Researcher: The target is a DUF3768 domain-containing protein from Alphaproteobacteria, possibly one domain of it: MDASSHEQSTLIRDMNDAFRRTFAGGLVMTTQGVRDLPNDRQRQLLQALRSFNEFSEDNDPYGEHDFGAVTVGDDRFFWKIDYYDTDLAGHSPDATDPAVTRRVMTLMRADEY

The starting design is an 82-residue minibinder: PDQKVYIRYLEEIRRNPEFGVEILEIGDDSFIVKYKGKEYVVEVVEIFVDEKGNPLAILVRIVPNNDELYHSLQLIFHQLLQ

In silico complex, binder last:
């Protein structure tokens, strides 16, 4: 196990957790299916997202905390964080470096994934 | 959330017609925009702010729905936060 690789995974996870919990440091987007929800349901979804902590080796094998599923009422949703370059044109050259990365978190219904 | 937080950004949008979004009216929990010749009501569902009151994320519903307008507004707000 490479100490540098472990440090990078931990750094990415901490950045993703901070972004998910606070919405700072990136762009938060929703799909049409989420925007069609009643306002109270949208707020519940965002609160569930901010408090989400159900990561395991089975659903988060690399420890980056960049994807998850939440349930609100009878509806199931996914969220994911993608790492773009600063032009939003392609992949970030270095996800550990906020100066060259724009994080985008997308919330969607499970049937939109 | 404090309604005055997003009004500053709406006024900046109005000063910048190159964004392609024209702010027609600003209400308490909504604003009206003209986009590619059509009018839309943008309802503000929630605004998340930092400790200084700067917006971090703005949840909206657009009536009638227009995904292109939604993406444009989110990109504009993101640019103005920088």
């Amino acid at each position: 196990m490479d100490a540098s690789s472990h440090e990078q995974s931990t750094l990415i996870r901490d950045m993703n957790d901070a972004f998910r919990r606070t919405f700072a440091g990136g762009l938060v987007m929703t799909t049409q299916g989420v925007r069609d929800l009643p306002n109270d349901r949208q707020r519940q979804l965002l609160q569930a997202l901010r408090s989400f902590n159900e990561f395991s080796e089975d659903n988060d094998p690399y420890g980056e905390h960049d994807f998850g599923a939440v349930t609100v009422g009878d509806d199931r949703f996914f969220w994911k964080i993608d790492y773009y370059d600063t032009d939003l044109a392609g992949h970030s050259p270095d996800a550990t470096d906020p100066a060259v990365t724009r994080r985008v978190m997308t919330l969607m219904r499970a049937d939109e994934y | 959330p404090d309604q005055k937080v997003y009004i500053r950004y709406l006024e900046e949008i109005r000063r910048n017609p190159e964004f392609g979004v024209e702010i027609l009216e600003i209400g308490d929990d909504s604003f009206i925009v003209k986009y590619k010749g059509k009018e839309y009501v943008v309802e503000v569902v929630e605004i998340f702010v930092d400790e200084k009151g700067n917006p971090l994320a703005i949840l909206v519903r657009i009536v009638p729905n227009n995904d292109e307008l939604y993406h444009s507004l989110q990109l504009i707000f993101h640019q103005l936060l920088q």

What site does it face?

Modeller: The target offers nonpolar side chains, including F23, V28, M29 and L46, beside a more polar stretch containing R35, N39 and R43. Every structure here, and every gain, loss or tie, is computed rather than measured.

Researcher: Binder R61, on strand 4, hydrogen-bonds to target N39 and the backbone of R35 and L37. Binder Y70, on helix 2, lies against target M29 and R35 and hydrogen-bonds to T30. Would R61A with Y70T be worth keeping?

Modeller: No, predicted binding declines sharply. The mutant has no reliable placement on the target, and the blame cannot be divided between the edits.

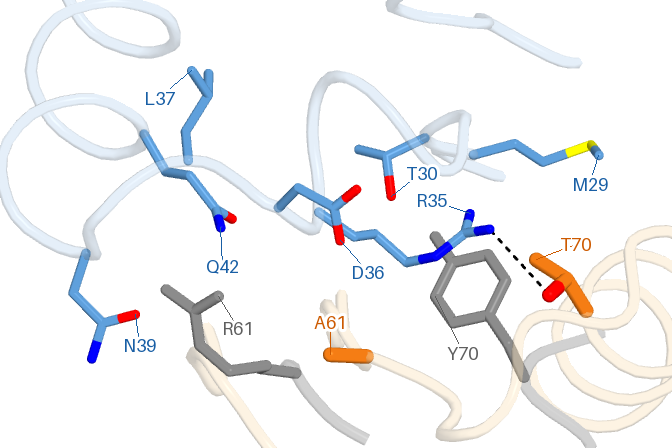
R61A and Y70T near target M29, T30, R35 and N39, with old side chains gray, new ones orange and target residues blue. These views use one predicted model apiece and draw its polar contacts as dashes; a bond that most other predictions lack is treated as absent in the text.

Researcher: Would R61W alone, replacing that hydrogen-bonding arginine, make the binder bind any differently?

Modeller: Yes, far more weakly in the prediction, with no dependable pose. A rigid indole probably cannot reach the backbone oxygens as arginine does.

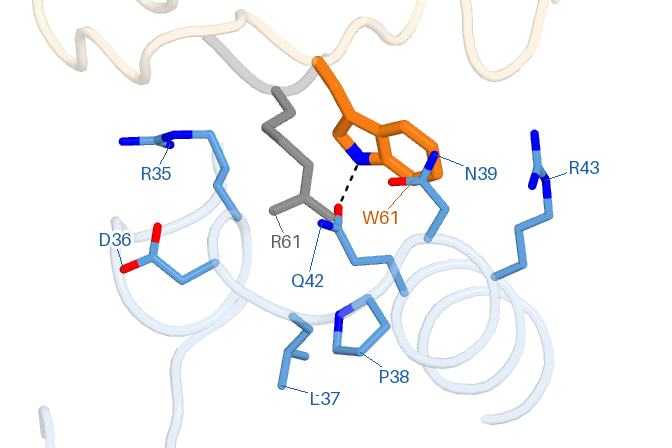
R61W near target R35, L37 and N39.

Researcher: Describe how R61H, at the same position, compares with the start.

Modeller: It is predicted to bind much more weakly. Histidine keeps the bond to target R35's backbone but seems too short to reach L37 and N39 too.

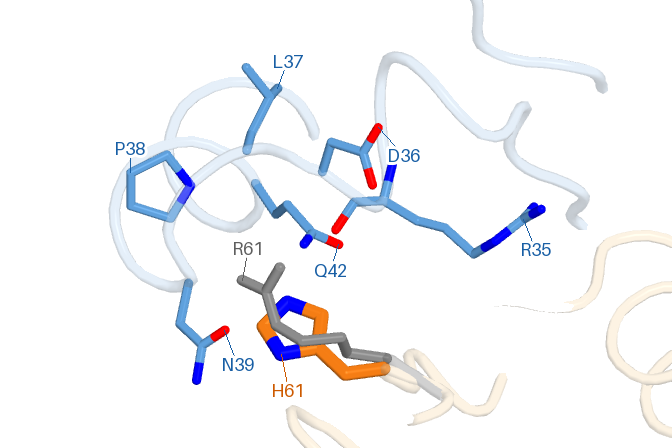
R61H near target R35, L37 and N39.

Researcher: Binder F48, on strand 3, rests against target F23 and L46. Does F48Y raise binding?

Modeller: It does in the prediction, and this mutant becomes the running best. Tyrosine preserves the aromatic packing on both residues. Its hydroxyl may suit a partly exposed position, though the contacts don't explain the gain.

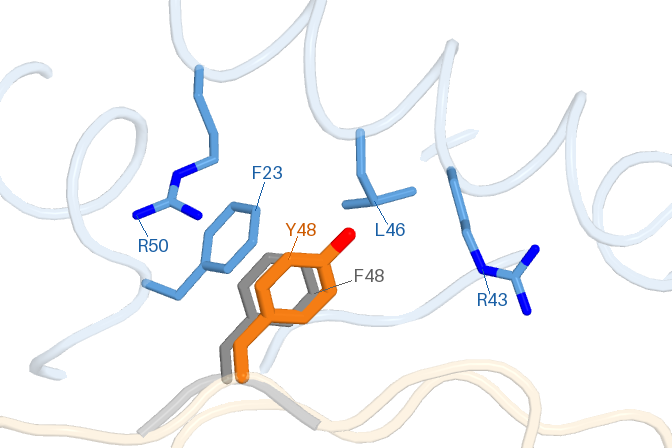
F48Y near target F23, L46 and R50.

Researcher: Suppose Y70W replaces the binder tyrosine that bonds to target T30's side chain and backbone. Is that an upgrade?

Modeller: No, a large predicted downgrade. Tryptophan touches target M29, T30 and R35, but the hydrogen bonds vanish, and binder L75 leaves target L88. A larger ring apparently cannot replace the hydroxyl.

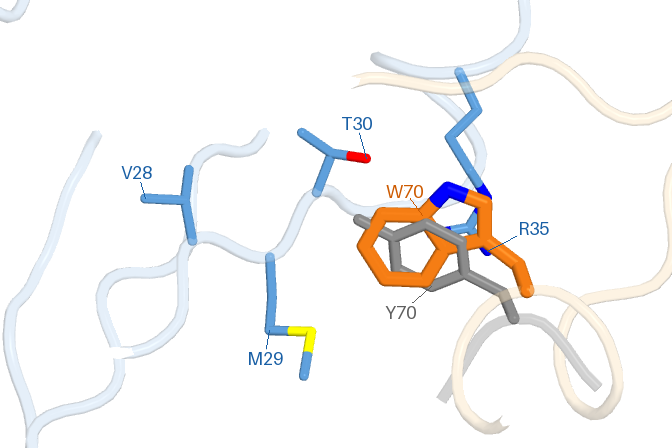
Y70W near target M29, T30 and R35.

Researcher: What does Y70T, which retains a hydroxyl at that position, do to the strength of the complex?

Modeller: It greatly weakens the modelled complex, leaving no trustworthy pose. The position probably needs the ring too, both for packing and to carry the hydroxyl out to target T30.

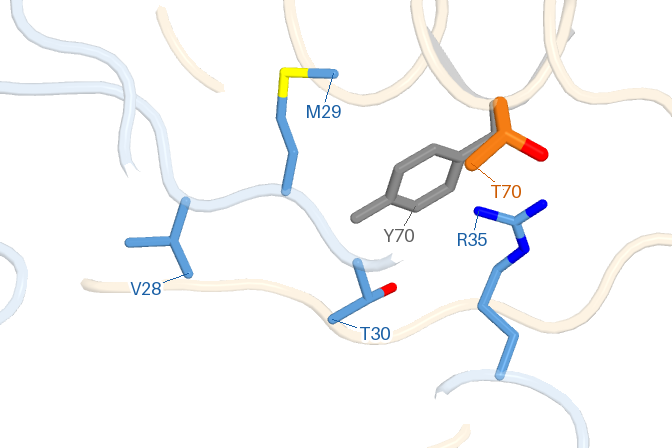
Y70T near target M29, T30 and R35.

Researcher: Binder I7, on helix 1, has no consistent target contact, while Q74, on helix 2, touches target M29. Would I7R with Q74M be worth keeping?

Modeller: Yes, predicted binding improves, and both join the running best. R7 also lacks a consistent contact, and M74 stays against target M29. Methionine plausibly suits that nonpolar neighbour better than an amide, but neither edit can be credited alone.

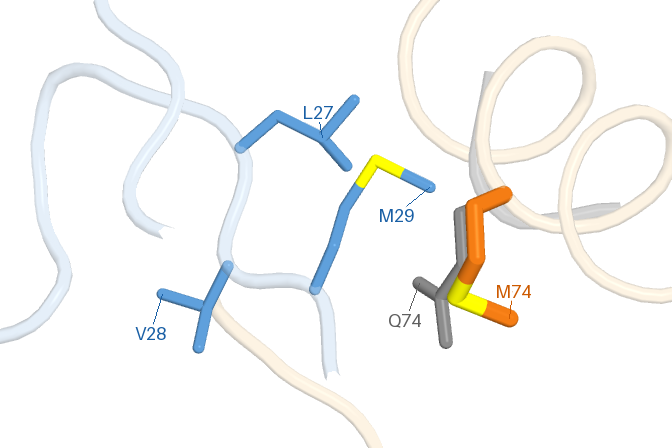
Q74M near target L27, V28 and M29.

Researcher: Binder V60, on strand 4, only grazes target R35 and Q42. Would V60R bind any differently?

Modeller: Yes, it is expected to bind far more weakly, and no convincing pose emerges. Strand side chains alternate direction, so this one may face the binder's core, where a charge would be disruptive.

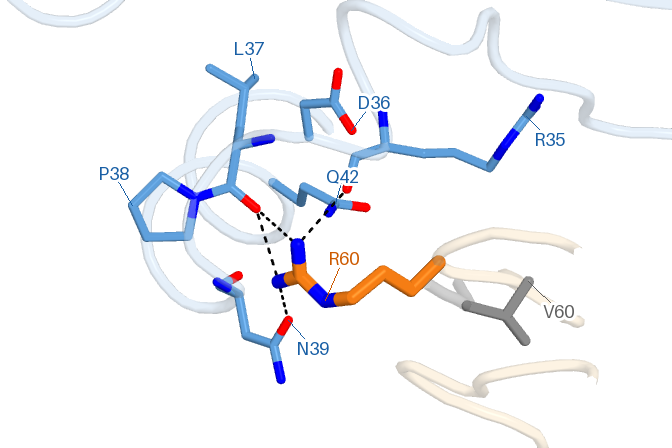
V60R with target R35, N39 and Q42.

Researcher: R61Y with M74V changes the binder's link to target R35, L37 and N39, and its methionine against M29. How does that mutant compare?

Modeller: It is predicted to bind much more weakly than the running best, with no settled placement. Losing arginine could suffice, given the earlier mutants, so valine's effect is unknown.

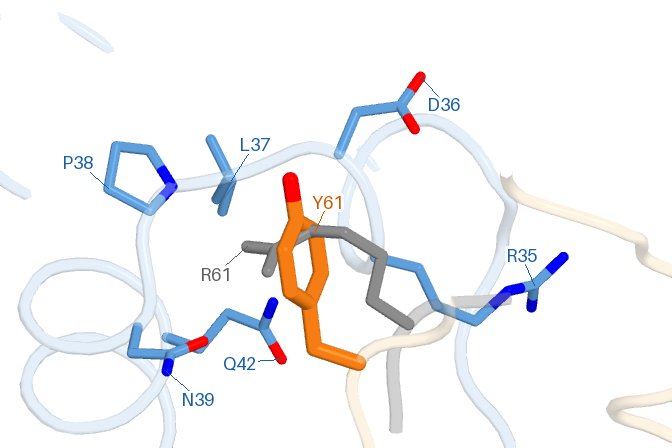
R61Y near target R35, L37 and N39.

Researcher: Binder H71, on helix 2, also meets target M29. Say whether H71Y raises binding.

Modeller: It doesn't; predicted binding is flat, so H71 stays. Tyrosine meets the same methionine, suggesting that either ring serves.

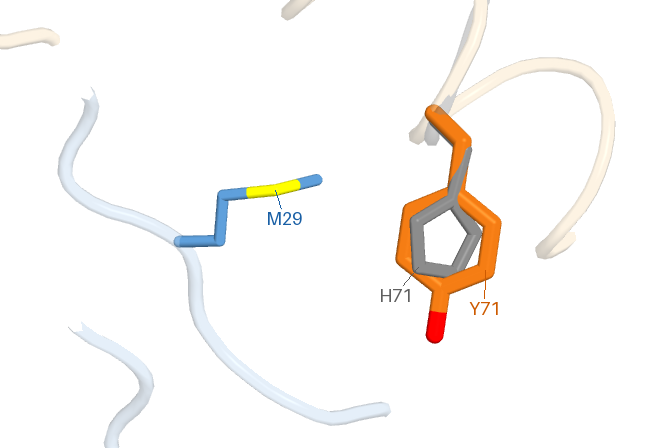
H71Y beside target M29.

Researcher: Suppose V60A trims the binder valine that skims target R35 and Q42. Would that be an upgrade?

Modeller: No, more of a wash in the prediction, and it isn't kept. Alanine still brushes R35, while binder N65, in a loop, loses its hydrogen bond to target D36. A small nonpolar residue seems tolerable here.

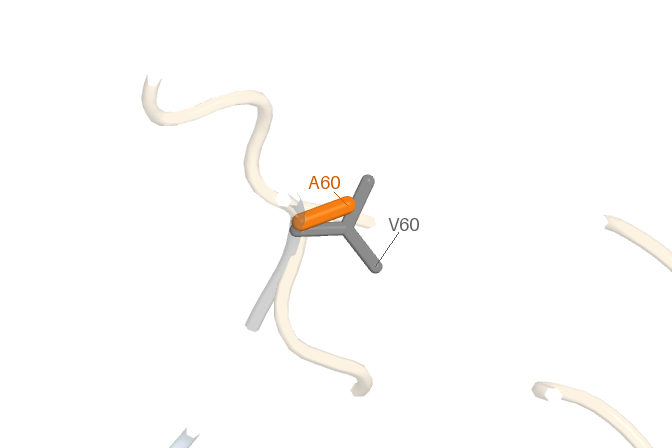
V60A, with no target residue close enough to draw.

Researcher: Binder L59, on strand 4, sits against target Q42 and L46. What does L59H do to the complex?

Modeller: It weakens it, as modelled. Histidine touches target V28 and L46, and binder Y48 gains target R50, but binder V45, L56 and A57 lose packing against target R43, F23 and V28, respectively. A polar ring probably fits this greasy patch poorly.

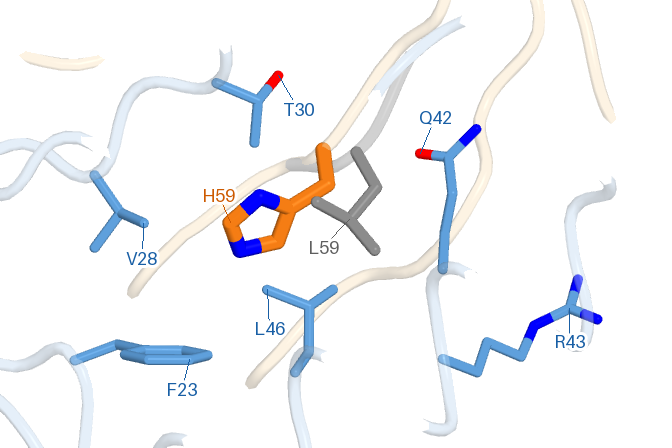
L59H near target V28, Q42 and L46.

Researcher: Would L59W, replacing the same leucine, be worth adopting?

Modeller: No, predicted binding falls steeply, although tryptophan reaches target F23, V28, T30, L46 and L107. Its bulk may strain the fit, so touching more of the target need not help.

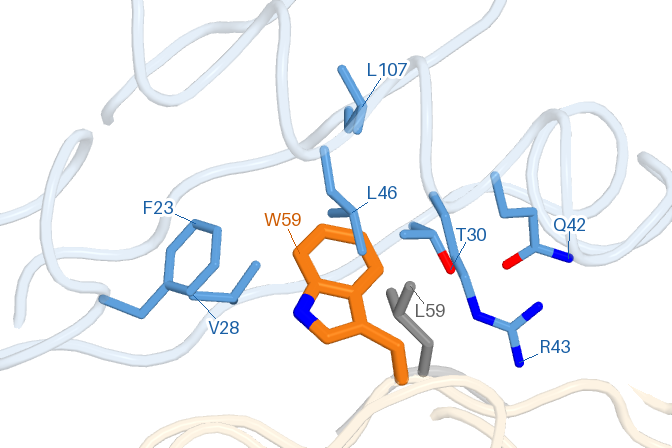
L59W near target F23, V28, L46 and L107.

Researcher: Binder L56, on strand 4, covers target F23 and A24. Would L56S change binding?

Modeller: Essentially not, by the prediction, so leucine stays. Serine still touches A24 and adds a hydrogen bond to F23's backbone, perhaps offsetting the lost packing.

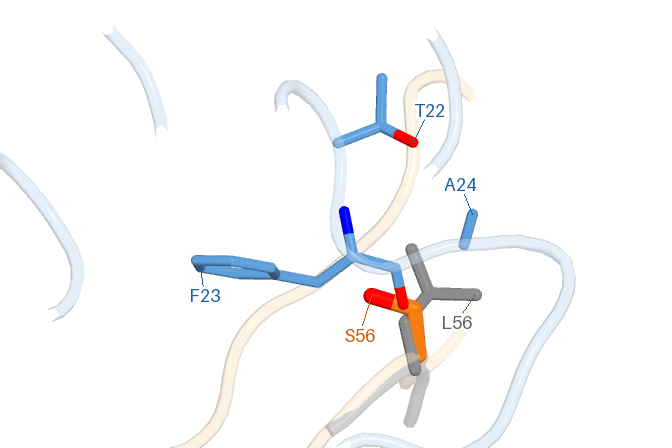
L56S near target F23 and A24.

Researcher: Describe how V60M compares, replacing the binder valine at the fringe of target R35 and Q42.

Modeller: It is predicted to bind more tightly and becomes the running best. Methionine itself still only grazes those residues. However, binder N65 gains a hydrogen bond to target R35, and binder Y70 and M74 gain packing against target T30 and L27, respectively. Fuller packing inside the binder may position them better.

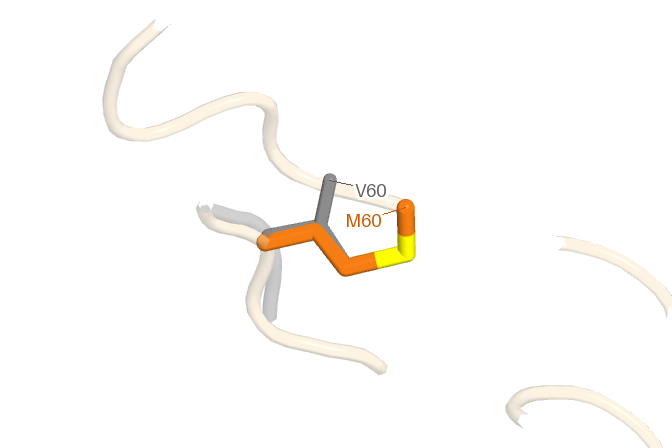
V60M, with no target residue near enough to show.

Researcher: Binder I58, on strand 4, makes only glancing contact with target V28. Does I58M raise binding?

Modeller: It doesn't; it lowers predicted binding. Methionine has no lasting target contact, the new contacts of binder N65 and Y70 disappear, and binder L81 leaves target L27. Isoleucine may brace the interface from within.

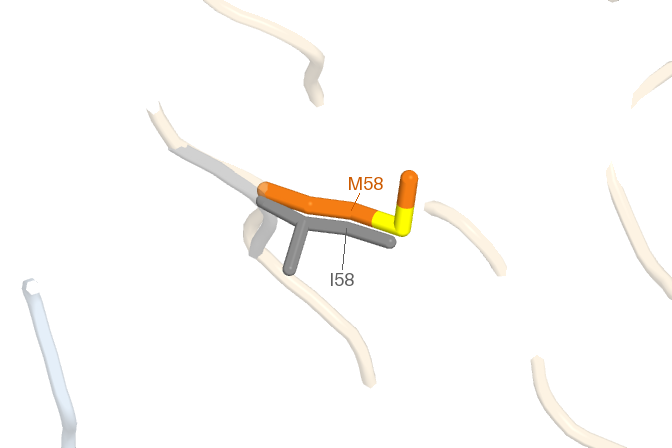
I58M, with no target residue within drawing range.

Researcher: Binder V45, on strand 3, nestles against target N39 and R43, its backbone hydrogen-bonding to R43. Would swapping in V45W be an upgrade?

Modeller: No, a predicted downgrade. Tryptophan lies against target P38, N39 and Q42, while binder R61 loses its bonds to target R35, L37 and N39. The large ring probably crowds the arginine out.

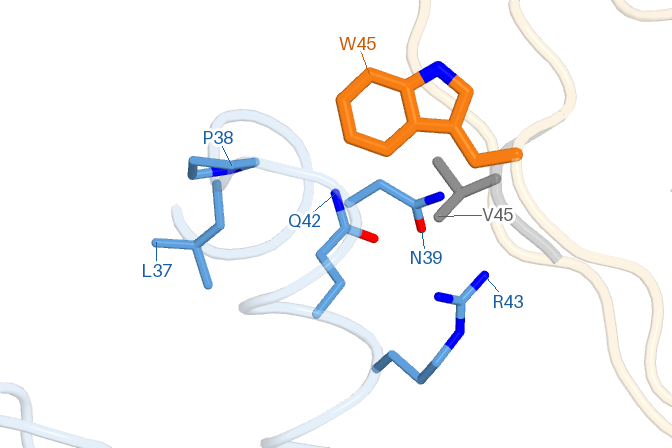
V45W near target P38, N39, Q42 and R43.

Researcher: What does L56I, replacing the binder leucine over target F23 and A24, do to the complex?

Modeller: It is computed to weaken it. Isoleucine keeps both partners, but binder N65 trades hydrogen bonds to target R35 and D36 for Q32, and binder Y70 loses packing against target T30. Since serine is tolerated, branching next to the backbone may be the problem.

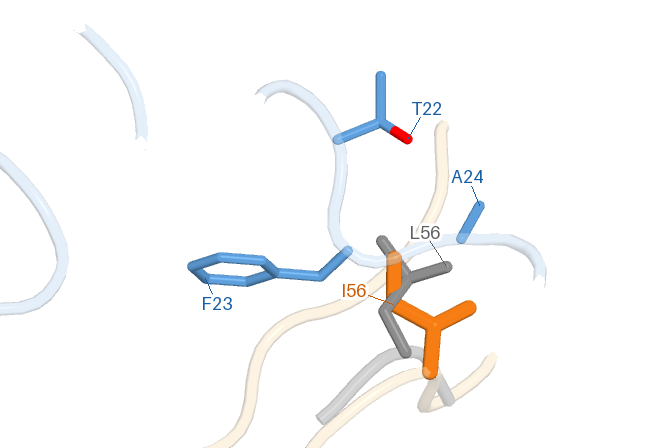
L56I near target F23 and A24.

Researcher: Binder D67, on helix 2, forms a salt bridge with target R35. Would D67L be worth keeping?

Modeller: No, predicted binding declines greatly. Leucine hardly reaches R35, and binder N65, Y70 and L81 lose contacts too, although N65 gains a bond to target Q32. The likely cause is removing the negative charge that pairs with R35.

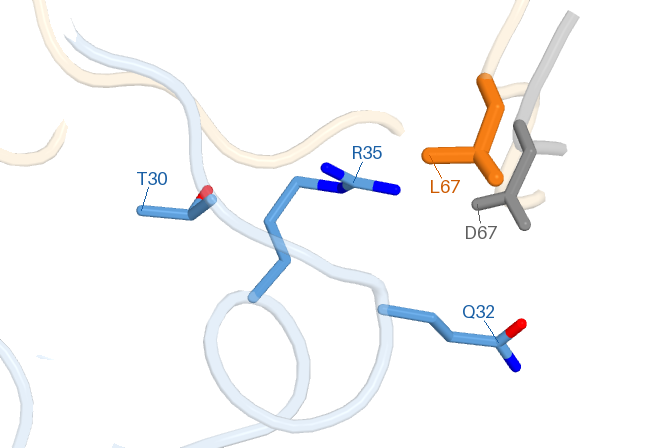
D67L near target Q32 and R35.

Researcher: Which design is best overall?

Modeller: The one carrying I7R, F48Y, V60M and Q74M. It is predicted to bind far better than the start, with a confidently modelled interface: PDQKVYRRYLEEIRRNPEFGVEILEIGDDSFIVKYKGKEYVVEVVEIYVDEKGNPLAILMRIVPNNDELYHSLMLIFHQLLQ

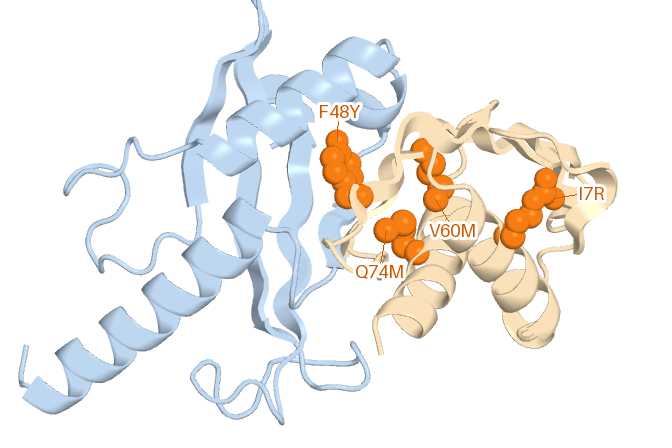
The final complex, with the target pale blue, the binder pale orange and side chains that differ from the start as orange spheres.

Researcher: What does this target want from a binder?

Modeller: The predictions favor precise polar partners around target T30 and R35. On the binder, that means arginine at 61 to reach the target's backbone and N39, aspartate at 67 for the salt bridge, and tyrosine at 70 for both ring and hydroxyl.

Against the target's nonpolar surface, they favor binder tyrosine at 48 and leucine at 59, plus methionine at 74, though its support comes only alongside I7R. Behind the interface, they prefer isoleucine at 58 and methionine at 60. Position 56 accepts leucine or serine, and 71 histidine or tyrosine.

They disfavor tryptophan at 45 or 59, histidine at 59, isoleucine at 56 and arginine at 60. Added packing is not expected to pay when it costs the hydrogen bonds of binder R61 or Y70.